User: The target is tRNA-specific adenosine deaminase from Pseudomonadota.

Target sequence: MGINDAFWMAQAYEFALKAKEQGEVPVGAVLVADDNVTLLGQGWNQVIQTNDPCAHAELIAIRAAATRLHNYRLLNTTLYVTLEPCSMCAGALIHARIARLVFATRDFKAGAAGSVYNLLQGYPLNHQVQIDEGIMQQPCATLLADFFKNRR

Starting minibinder: SEEEEAKRLMREIILNLTKIFIALLIEADKLSDEELIEIYDKYMKKAKKYAKKLKSPELKELYELARRAAKRRFREVLEENARKQ

Computed backbone of the complex, before any changes:
């Protein structure tokens, strides 16, 4: 794991808390430049409030970064996200050409970065993403579990 | 340059706050309250020293977000440990 990974995942976690405050599934994400100090984009889940089934934390973060950089190719960037990306977001990360994905906790129902399938490292691909996992696994898993428990 | 100095300051801030987040989020169950307090105080003081030199409002806002996150988690960990005593 990179030495700054805990810092950046902690910021993604804060955005997950923002999603929770808004009644959304608590997932947060940050996209970081190759210097490991520049925040390019952030996002949190917003599907309910925007009536947009695609408004996942990852997509919001990479779209914000692409707009800021005036470039849909986000080469050499790292995405930190509190929950393993689904197939939609995994495909978007490939299209964005990100270099590295770091996620906190697995999604055993829909995870597309190793749990149900792996769309980021499947062969053949026109772009491959380095995957690291587990930083802040327990806090992020607990946040999700509490959210779904409280909704019942 | 001004941009290069801002990146240098942020690198130092993030390095020091990372020590705090590792302790609070990853290693908290392996550290005593006294060790957590020592780590928090030491590295927050160092991060604040560099943060005072930031000029960019955007970077100041990122620092404040991270500072508040660290403080929140620090208090939560100490409260959780007190309930286990």
């Amino acid at each position: 794991m990179g030495i700054n990974d805990a810092f950046w995942m902690a910021q993604a976690y804060e955005f997950a808390l923002k999603a929770k405050e808004q009644g959304e599934v608590p997932v947060g994400a940050v996209l970081v430049a190759d210097d490991n100090v520049t925040l390019l984009g952030q996002g949190w889940n917003q599907v309910i409030q925007t009536n947009d089934p695609c408004a996942h934390a990852e997509l919001i973060a990479i779209r914000a970064a692409a707009t800021r950089l005036h470039n849909y190719r986000l080469l050499n960037t790292t995405l930190y996200v509190t929950l393993e990306p689904c197939s939609m977001c995994a495909g978007a990360l490939i299209h964005a050409r990100i270099a590295r994905l770091v996620f906190a906790t697995r999604d055993f129902k829909a995870g597309a970065a190793g749990s149900v399938y792996n769309l980021l490292q499947g062969y053949p691909l026109n772009h491959q993403v380095q995957i690291d996992e587990g930083i802040m696994q327990q806090p992020c898993a607990t946040l999700l579990a509490d959210f779904f428990k409280n909704r019942r | 340059s001004e941009e290069e100095e801002a990146k240098r300051l942020m690198r130092e801030i993030i390095l020091n706050l990372t020590k705090i987040f590792i302790a609070l989020l990853i290693e908290a169950d392996k550290l005593s309250d006294e060790e957590l307090i020592e780590i928090y105080d030491k590295y927050m003081k160092k991060a604040k020293k560099y943060a005072k030199k930031l000029k960019s409002p955007e970077l100041k806002e990122l620092y404040e977000l991270a500072r508040r996150a660290a403080k929140r988690r620090f208090r939560e960990v100490l409260e959780e440990n007190a309930r286990k005593q």

All structures and outcomes here are computed predictions, with no binding measurements behind them.

The first round is Glu58Tyr/Leu65Lys/Ala66Ser, in binder helix 3. Glu58 forms a salt bridge with target Arg68, while Leu65 and Ala66 rest against target Phe15 and Phe7. True or false: the variant and the start are predicted to bind about equally.

Advisor: False; predicted binding is worse, so the start remains our reference, the best design so far. Tyr58 only grazes the target, Lys65 has no stable partner, and binder Leu62 leaves target Trp8. These losses probably outweigh Ser66's new hydrogen bond to target Gln11, though no substitution can be singled out.

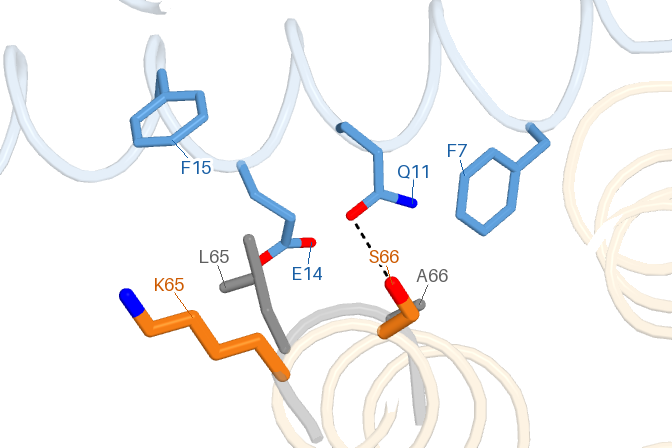
Ala66Ser and Leu65Lys, with old side chains gray, new ones orange, and target Phe7, Gln11, Glu14 and Phe15 blue. Throughout, dashed lines are the polar contacts of just the one model drawn; the description keeps to bonds found in a majority of the models.

User: Arg72 in binder helix 3 forms a salt bridge with target Glu14. Tell me if Arg72Lys compromises predicted binding.

Advisor: No, it stays about the same. Lysine keeps the salt bridge, suggesting that either positive side chain serves. The reference retains arginine.

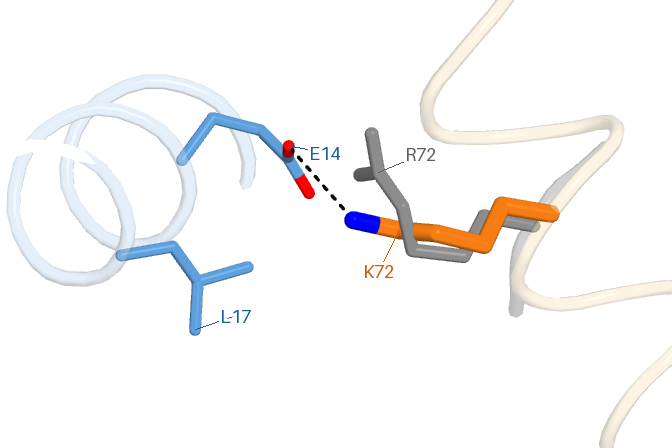
Arg72Lys beside target Glu14 and Leu17.

User: Thr18 in binder helix 1 just brushes target Ile3, Asn4, Ala6 and Phe7. Is Thr18Gly bad news for binding?

Advisor: No, the prediction is good news, and this variant becomes the reference. Gly18 itself makes little contact, but binder Leu15, Lys19 and Ile22 now settle against target Ile3. Glycine usually costs helix stability, yet removing the branched side chain may let this helix sit closer.

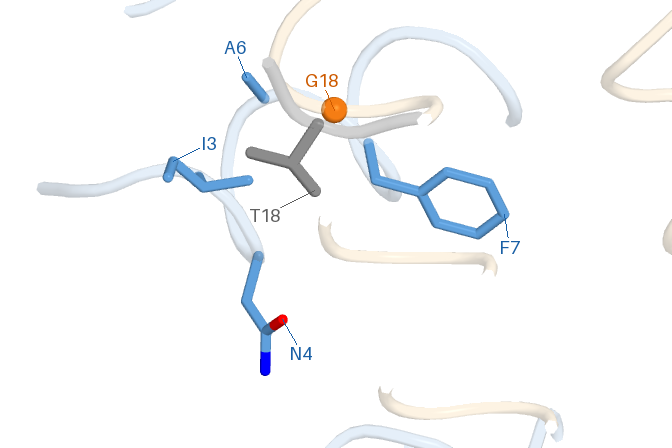
Thr18Gly facing target Ile3, Asn4, Ala6 and Phe7.

User: Phe21Leu replaces a helix 1 ring that lies against target Phe7 and Ala10. Variant and reference should bind about equally: true or false?

Advisor: True, as modelled, and the reference stands. Leu21 touches target Ala6 and Ala10, and binder Ile22, Leu25 and Leu65 pick up contacts. A sizeable hydrophobic side chain seems sufficient, even without a ring.

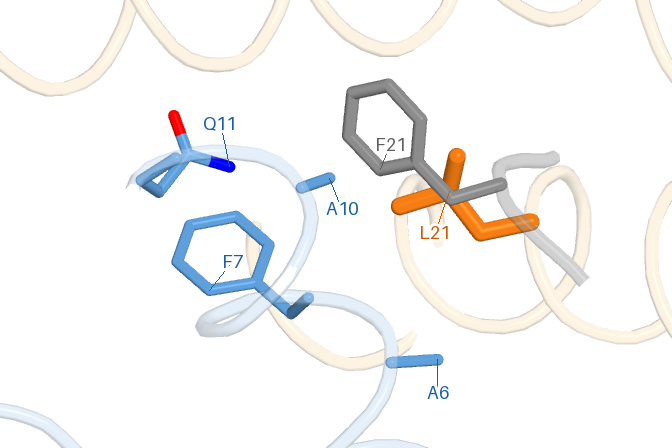
Phe21Leu with target Ala6, Phe7, Ala10 and Gln11.

User: Binder Arg11, in helix 1, leans on target Val37. Does Arg11Met compromise binding?

Advisor: No, predicted binding is intact, though without a gain to carry forward. Methionine touches target Val37 and Asn36, so the contact probably depends more on the side chain's nonpolar stretch than on charge.

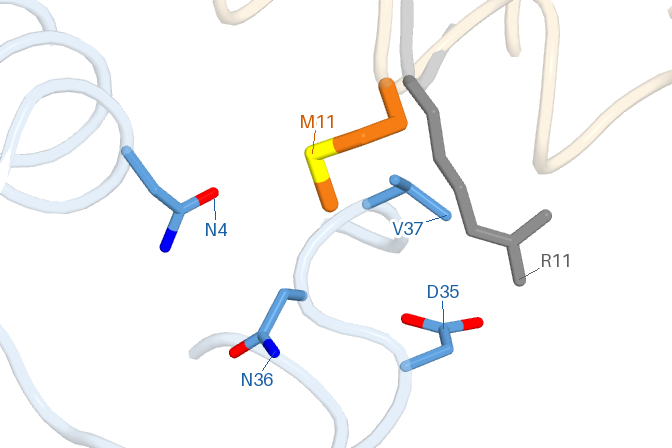
Arg11Met near target Asn4, Asp35, Asn36 and Val37.

User: Ile14 in binder helix 1 nestles among target Asn4, Phe7, Trp8 and Val37. Would Ile14Phe be bad news?

Advisor: Yes, it is predicted to bind far worse, so Ile14 stays. The variant cannot be placed reliably on the target, leaving its contacts unknown. A broad, rigid ring may simply not fit this space.

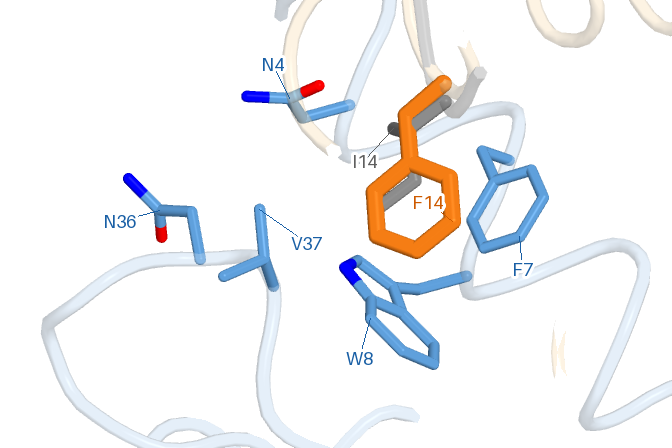
Ile14Phe amid target Asn4, Phe7, Trp8 and Val37.

User: Leu17Pro changes a binder helix 1 residue that touches target Phe7. The claim is that predicted binding stays about equal. True or false?

Advisor: False; it is far worse, and leucine is kept. No dependable bound arrangement emerges. Proline cannot donate a backbone hydrogen bond and tends to kink helices, so it plausibly disturbs much of this binding helix.

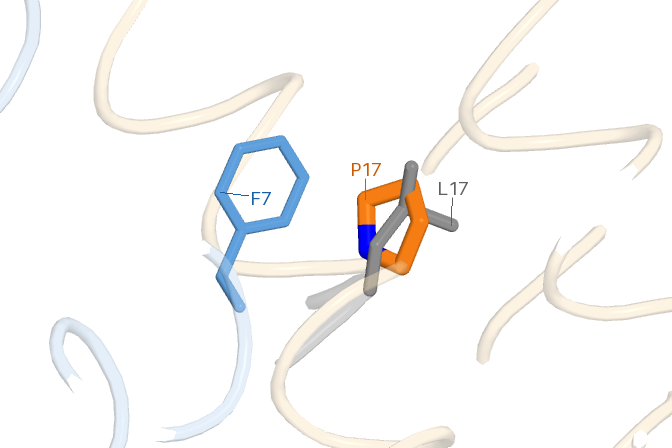
Leu17Pro near target Phe7, with the variant superimposed on the reference's pose.

User: Binder Leu62, in helix 3, sits against target Trp8 and Leu39. Tell me whether Leu62Trp compromises binding.

Advisor: Yes, modelled binding weakens, and the reference is unchanged. Tryptophan keeps both partners and reaches target Phe7, but binder Leu65 loses target Phe15. The added bulk may push the next helical turn away.

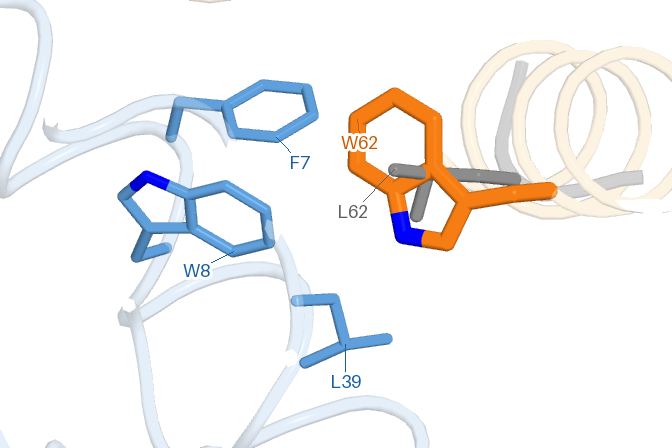
Leu62Trp alongside target Phe7, Trp8 and Leu39.

User: Leu25 in binder helix 1 contacts target Met136. Is Leu25Pro bad news for the interface?

Advisor: Yes, predicted binding is worse, so it is set aside. Pro25 makes no lasting target contact, although binder Leu65 and Arg72 gain some. Shorter reach and helix distortion could both contribute.

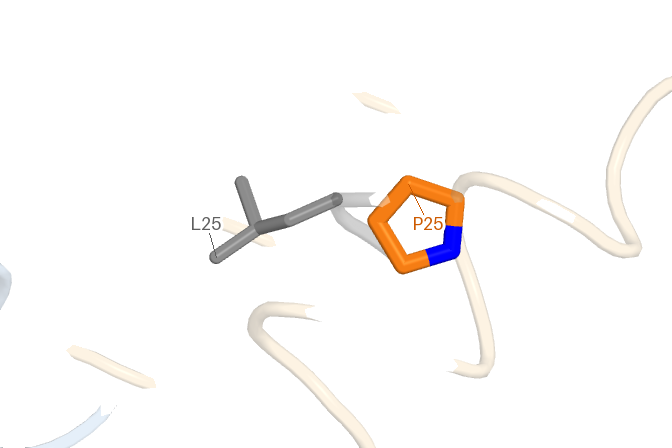
Leu25Pro, with the old binder overlaid on the new pose and no target residue near enough to draw.

User: Leu15Met alters a helix 1 residue resting on target Ile3. True or false: it should bind about as well as the reference.

Advisor: True, according to the prediction. Methionine also rests on target Ile3, apparently supplying a similar nonpolar surface. The reference keeps Leu15.

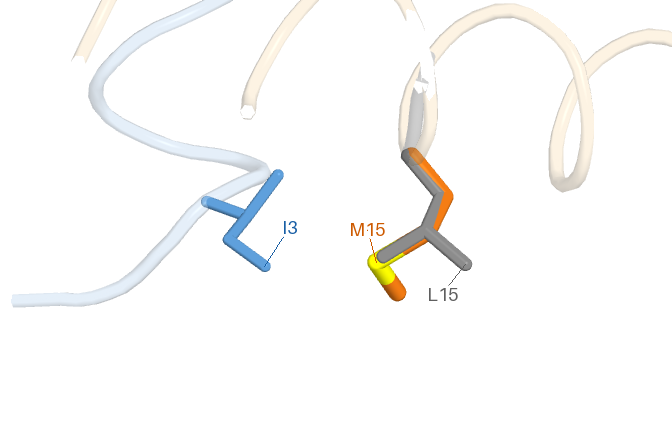
Leu15Met next to target Ile3.

User: Binder Ala69, in helix 3, lies against target Glu14. Does Ala69Lys compromise binding?

Advisor: Yes, computed binding is worse, and it is not adopted. Lysine still touches target Glu14 and adds a hydrogen bond to target Gln11, but binder Leu62 and Leu65 lose target Trp8 and Phe15. Accommodating the long side chain seems to cost more packing than the bond repays.

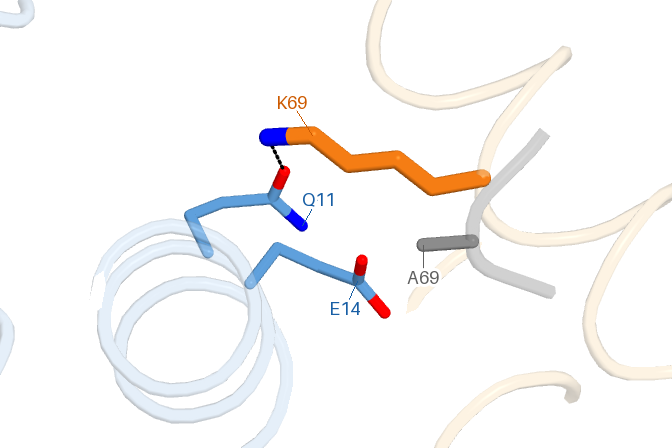
Ala69Lys with target Gln11 and Glu14.

User: Next is Gly18Met/Leu25Met/Ala66Glu, across helices 1 and 3. Gly18 skims target Ile3, Ala6 and Phe7, Leu25 meets target Met136, and Ala66 meets target Phe7. Is this combination bad news?

Advisor: Yes, predicted binding is far worse, and the reference holds. The binder shifts, putting Met18 against target Asn4, Phe7 and Trp8, Met25 against target Ile3, and Glu66 against target Gln11. New salt bridges form, but the one from binder Lys7 to target Asp35 breaks. Enlarging positions 18 and 66 may force the move, though the individual effects cannot be separated.

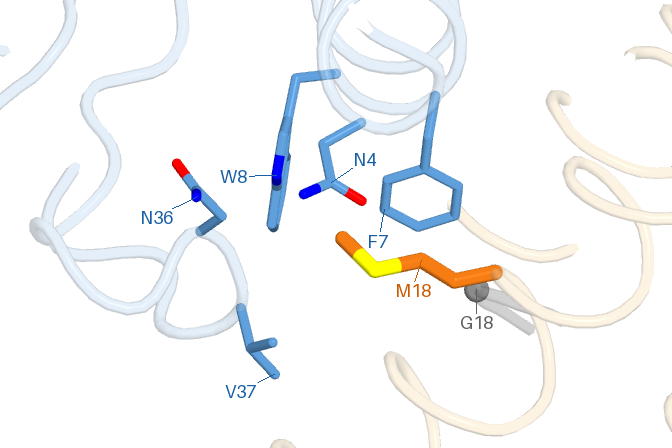
Gly18Met near target Asn4, Phe7, Trp8 and Val37, with the old binder overlaid on the new pose.

User: Lys7Tyr/Leu17His/Ala69Leu also spans helices 1 and 3. Binder Lys7 pairs with target Asp35 and touches target Val37, while binder Leu17 and Ala69 contact target Phe7 and Glu14. True or false: predicted binding matches the reference.

Advisor: False; it is far worse, and none of these is kept. The placement is too uncertain for contacts to explain why. Losing the salt bridge or putting a polar group beside target Phe7 are only possibilities.

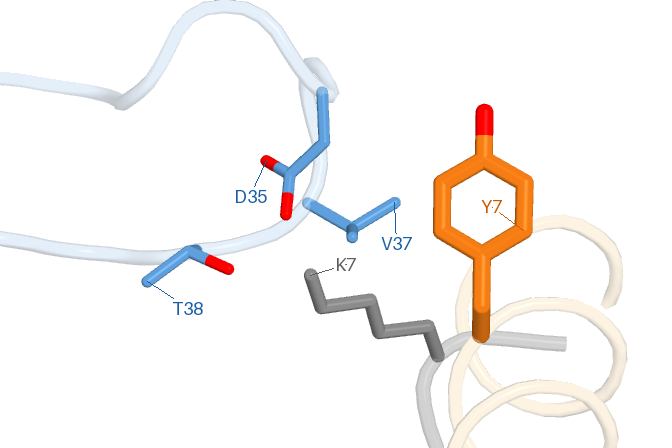
Lys7Tyr beside target Asp35, Val37 and Thr38.

User: Ala66Arg changes just the helix 3 alanine facing target Phe7. Tell me if that compromises binding.

Advisor: Yes, severely in the prediction, so alanine stays. Arginine contacts target Phe7, Ala10 and Gln11, hydrogen bonding to Gln11 and the Ala10 backbone, yet binder Leu65 loses target Phe15. The site probably lacks room for it without unsettling nearby packing.

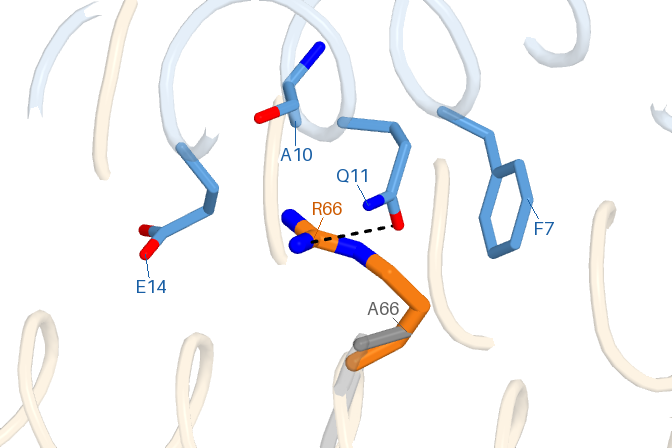
Ala66Arg among target Phe7, Ala10, Gln11 and Glu14.

User: Leu25Phe/Ile37Arg/Ala69Asn changes helices 1, 2 and 3. Leu25 touches target Met136, Ile37 has no consistent target partner, and Ala69 touches target Glu14. Is this bad news for binding?

Advisor: No, it is good news: predicted binding improves, making this the reference. Phe25 spreads across target Ala10, Tyr13, Met136 and Pro139. Asn69 keeps target Glu14 and hydrogen bonds to target Gln11, without the packing losses seen with lysine. Binder Arg72 gains packing against target Glu14 and Leu17, while Arg37 stays off the interface. The broader ring and compact polar group are plausible contributors, but neither is tested alone.

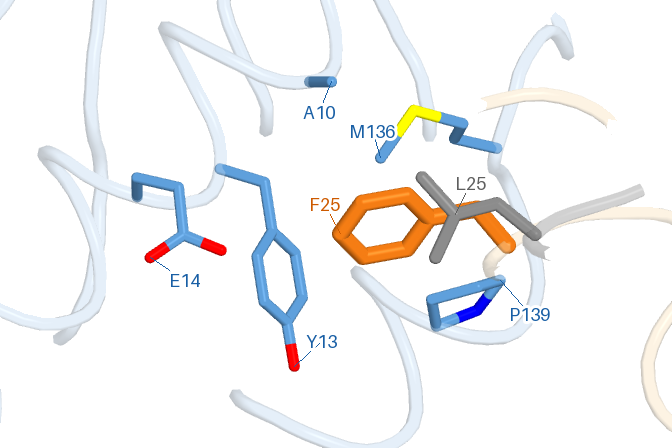
Leu25Phe with target Ala10, Tyr13, Glu14, Met136 and Pro139.

User: Ile14Lys returns to the helix 1 position surrounded by target Asn4, Phe7, Trp8 and Val37. True or false: it is predicted to bind about as well as the new reference.

Advisor: True, so the reference keeps isoleucine. Lysine lies along target Phe7, Trp8 and Val37, and hydrogen bonds to target Asn4 and the Asn36 backbone. Unlike phenylalanine, its slim, flexible chain can apparently thread through and bring its charged tip to polar partners.

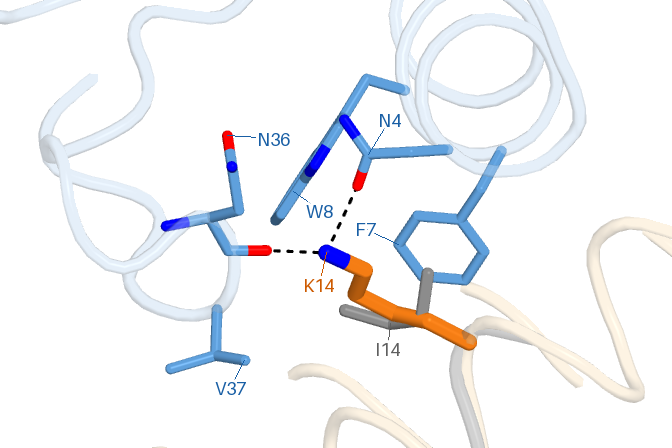
Ile14Lys amid target Asn4, Phe7, Trp8, Asn36 and Val37.

User: Consider Arg11Lys/Phe21Tyr/Lys53Asn. In helix 1, Arg11 touches target Val37, and Phe21 touches target Phe7, Ala10 and Gln11; Lys53 in helix 2 has no regular target contact. Do these substitutions compromise binding?

Advisor: No, predicted binding is about level, and the reference stays. Lys11 and Tyr21 preserve the packing, and Asn53 remains uninvolved. Tyr21 adds a hydrogen bond to target Gln11, which may only repay the cost of taking its hydroxyl out of water.

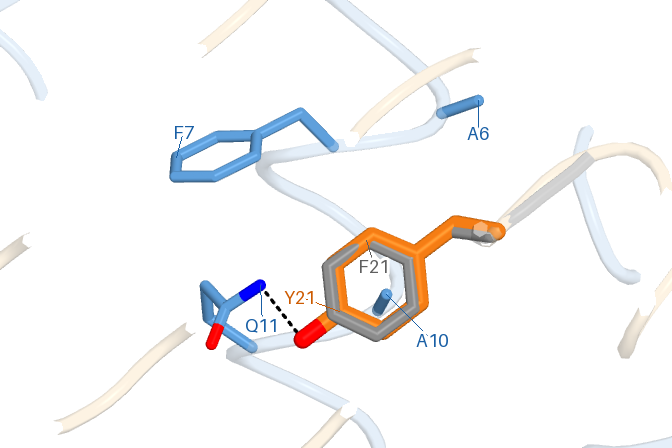
Phe21Tyr facing target Ala6, Phe7, Ala10 and Gln11.

User: Which design is best overall?

Advisor: The one carrying Thr18Gly/Leu25Phe/Ile37Arg/Ala69Asn. It is predicted to bind far better than the start, with a confidently modelled interface.

Final sequence: SEEEEAKRLMREIILNLGKIFIALFIEADKLSDEELREIYDKYMKKAKKYAKKLKSPELKELYELARRNAKRRFREVLEENARKQ

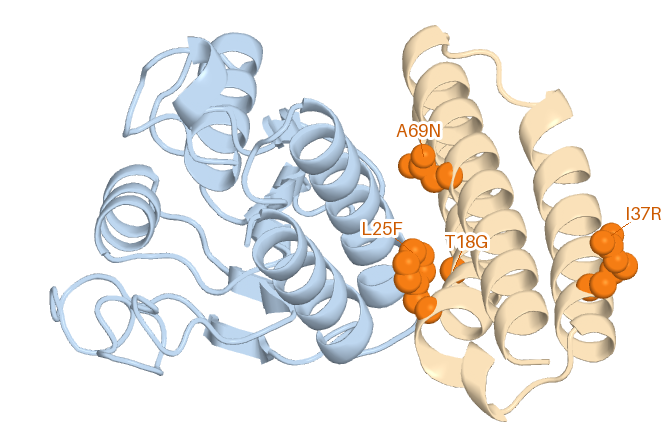
The final complex, with the target pale blue, the binder pale orange, and side chains that differ from the start as orange spheres.

User: What does this target want from a binder?

Advisor: The predictions favor a largely hydrophobic face on helices 1 and 3. Binder Ile14, Leu17, Phe21, Leu62 and Ala66 cover target Phe7 and Trp8, while binder Leu65 holds target Phe15, a contact lost in several poorer variants. Position 21 also accepts leucine, and position 14 accepts lysine but not phenylalanine. Salt bridges link binder Lys7, Glu58 and Arg72 to target Asp35, Arg68 and Glu14.

They also favor glycine at 18, which seems to let its neighbors reach target Ile3, and alanine at 66. Phenylalanine at 25 and asparagine at 69 are supported only as a set with Arg37. They disfavor proline within helix 1, tryptophan at 62, arginine at 66 and lysine at 69: extra local contacts seem a poor trade when neighboring hydrophobic packing is lost.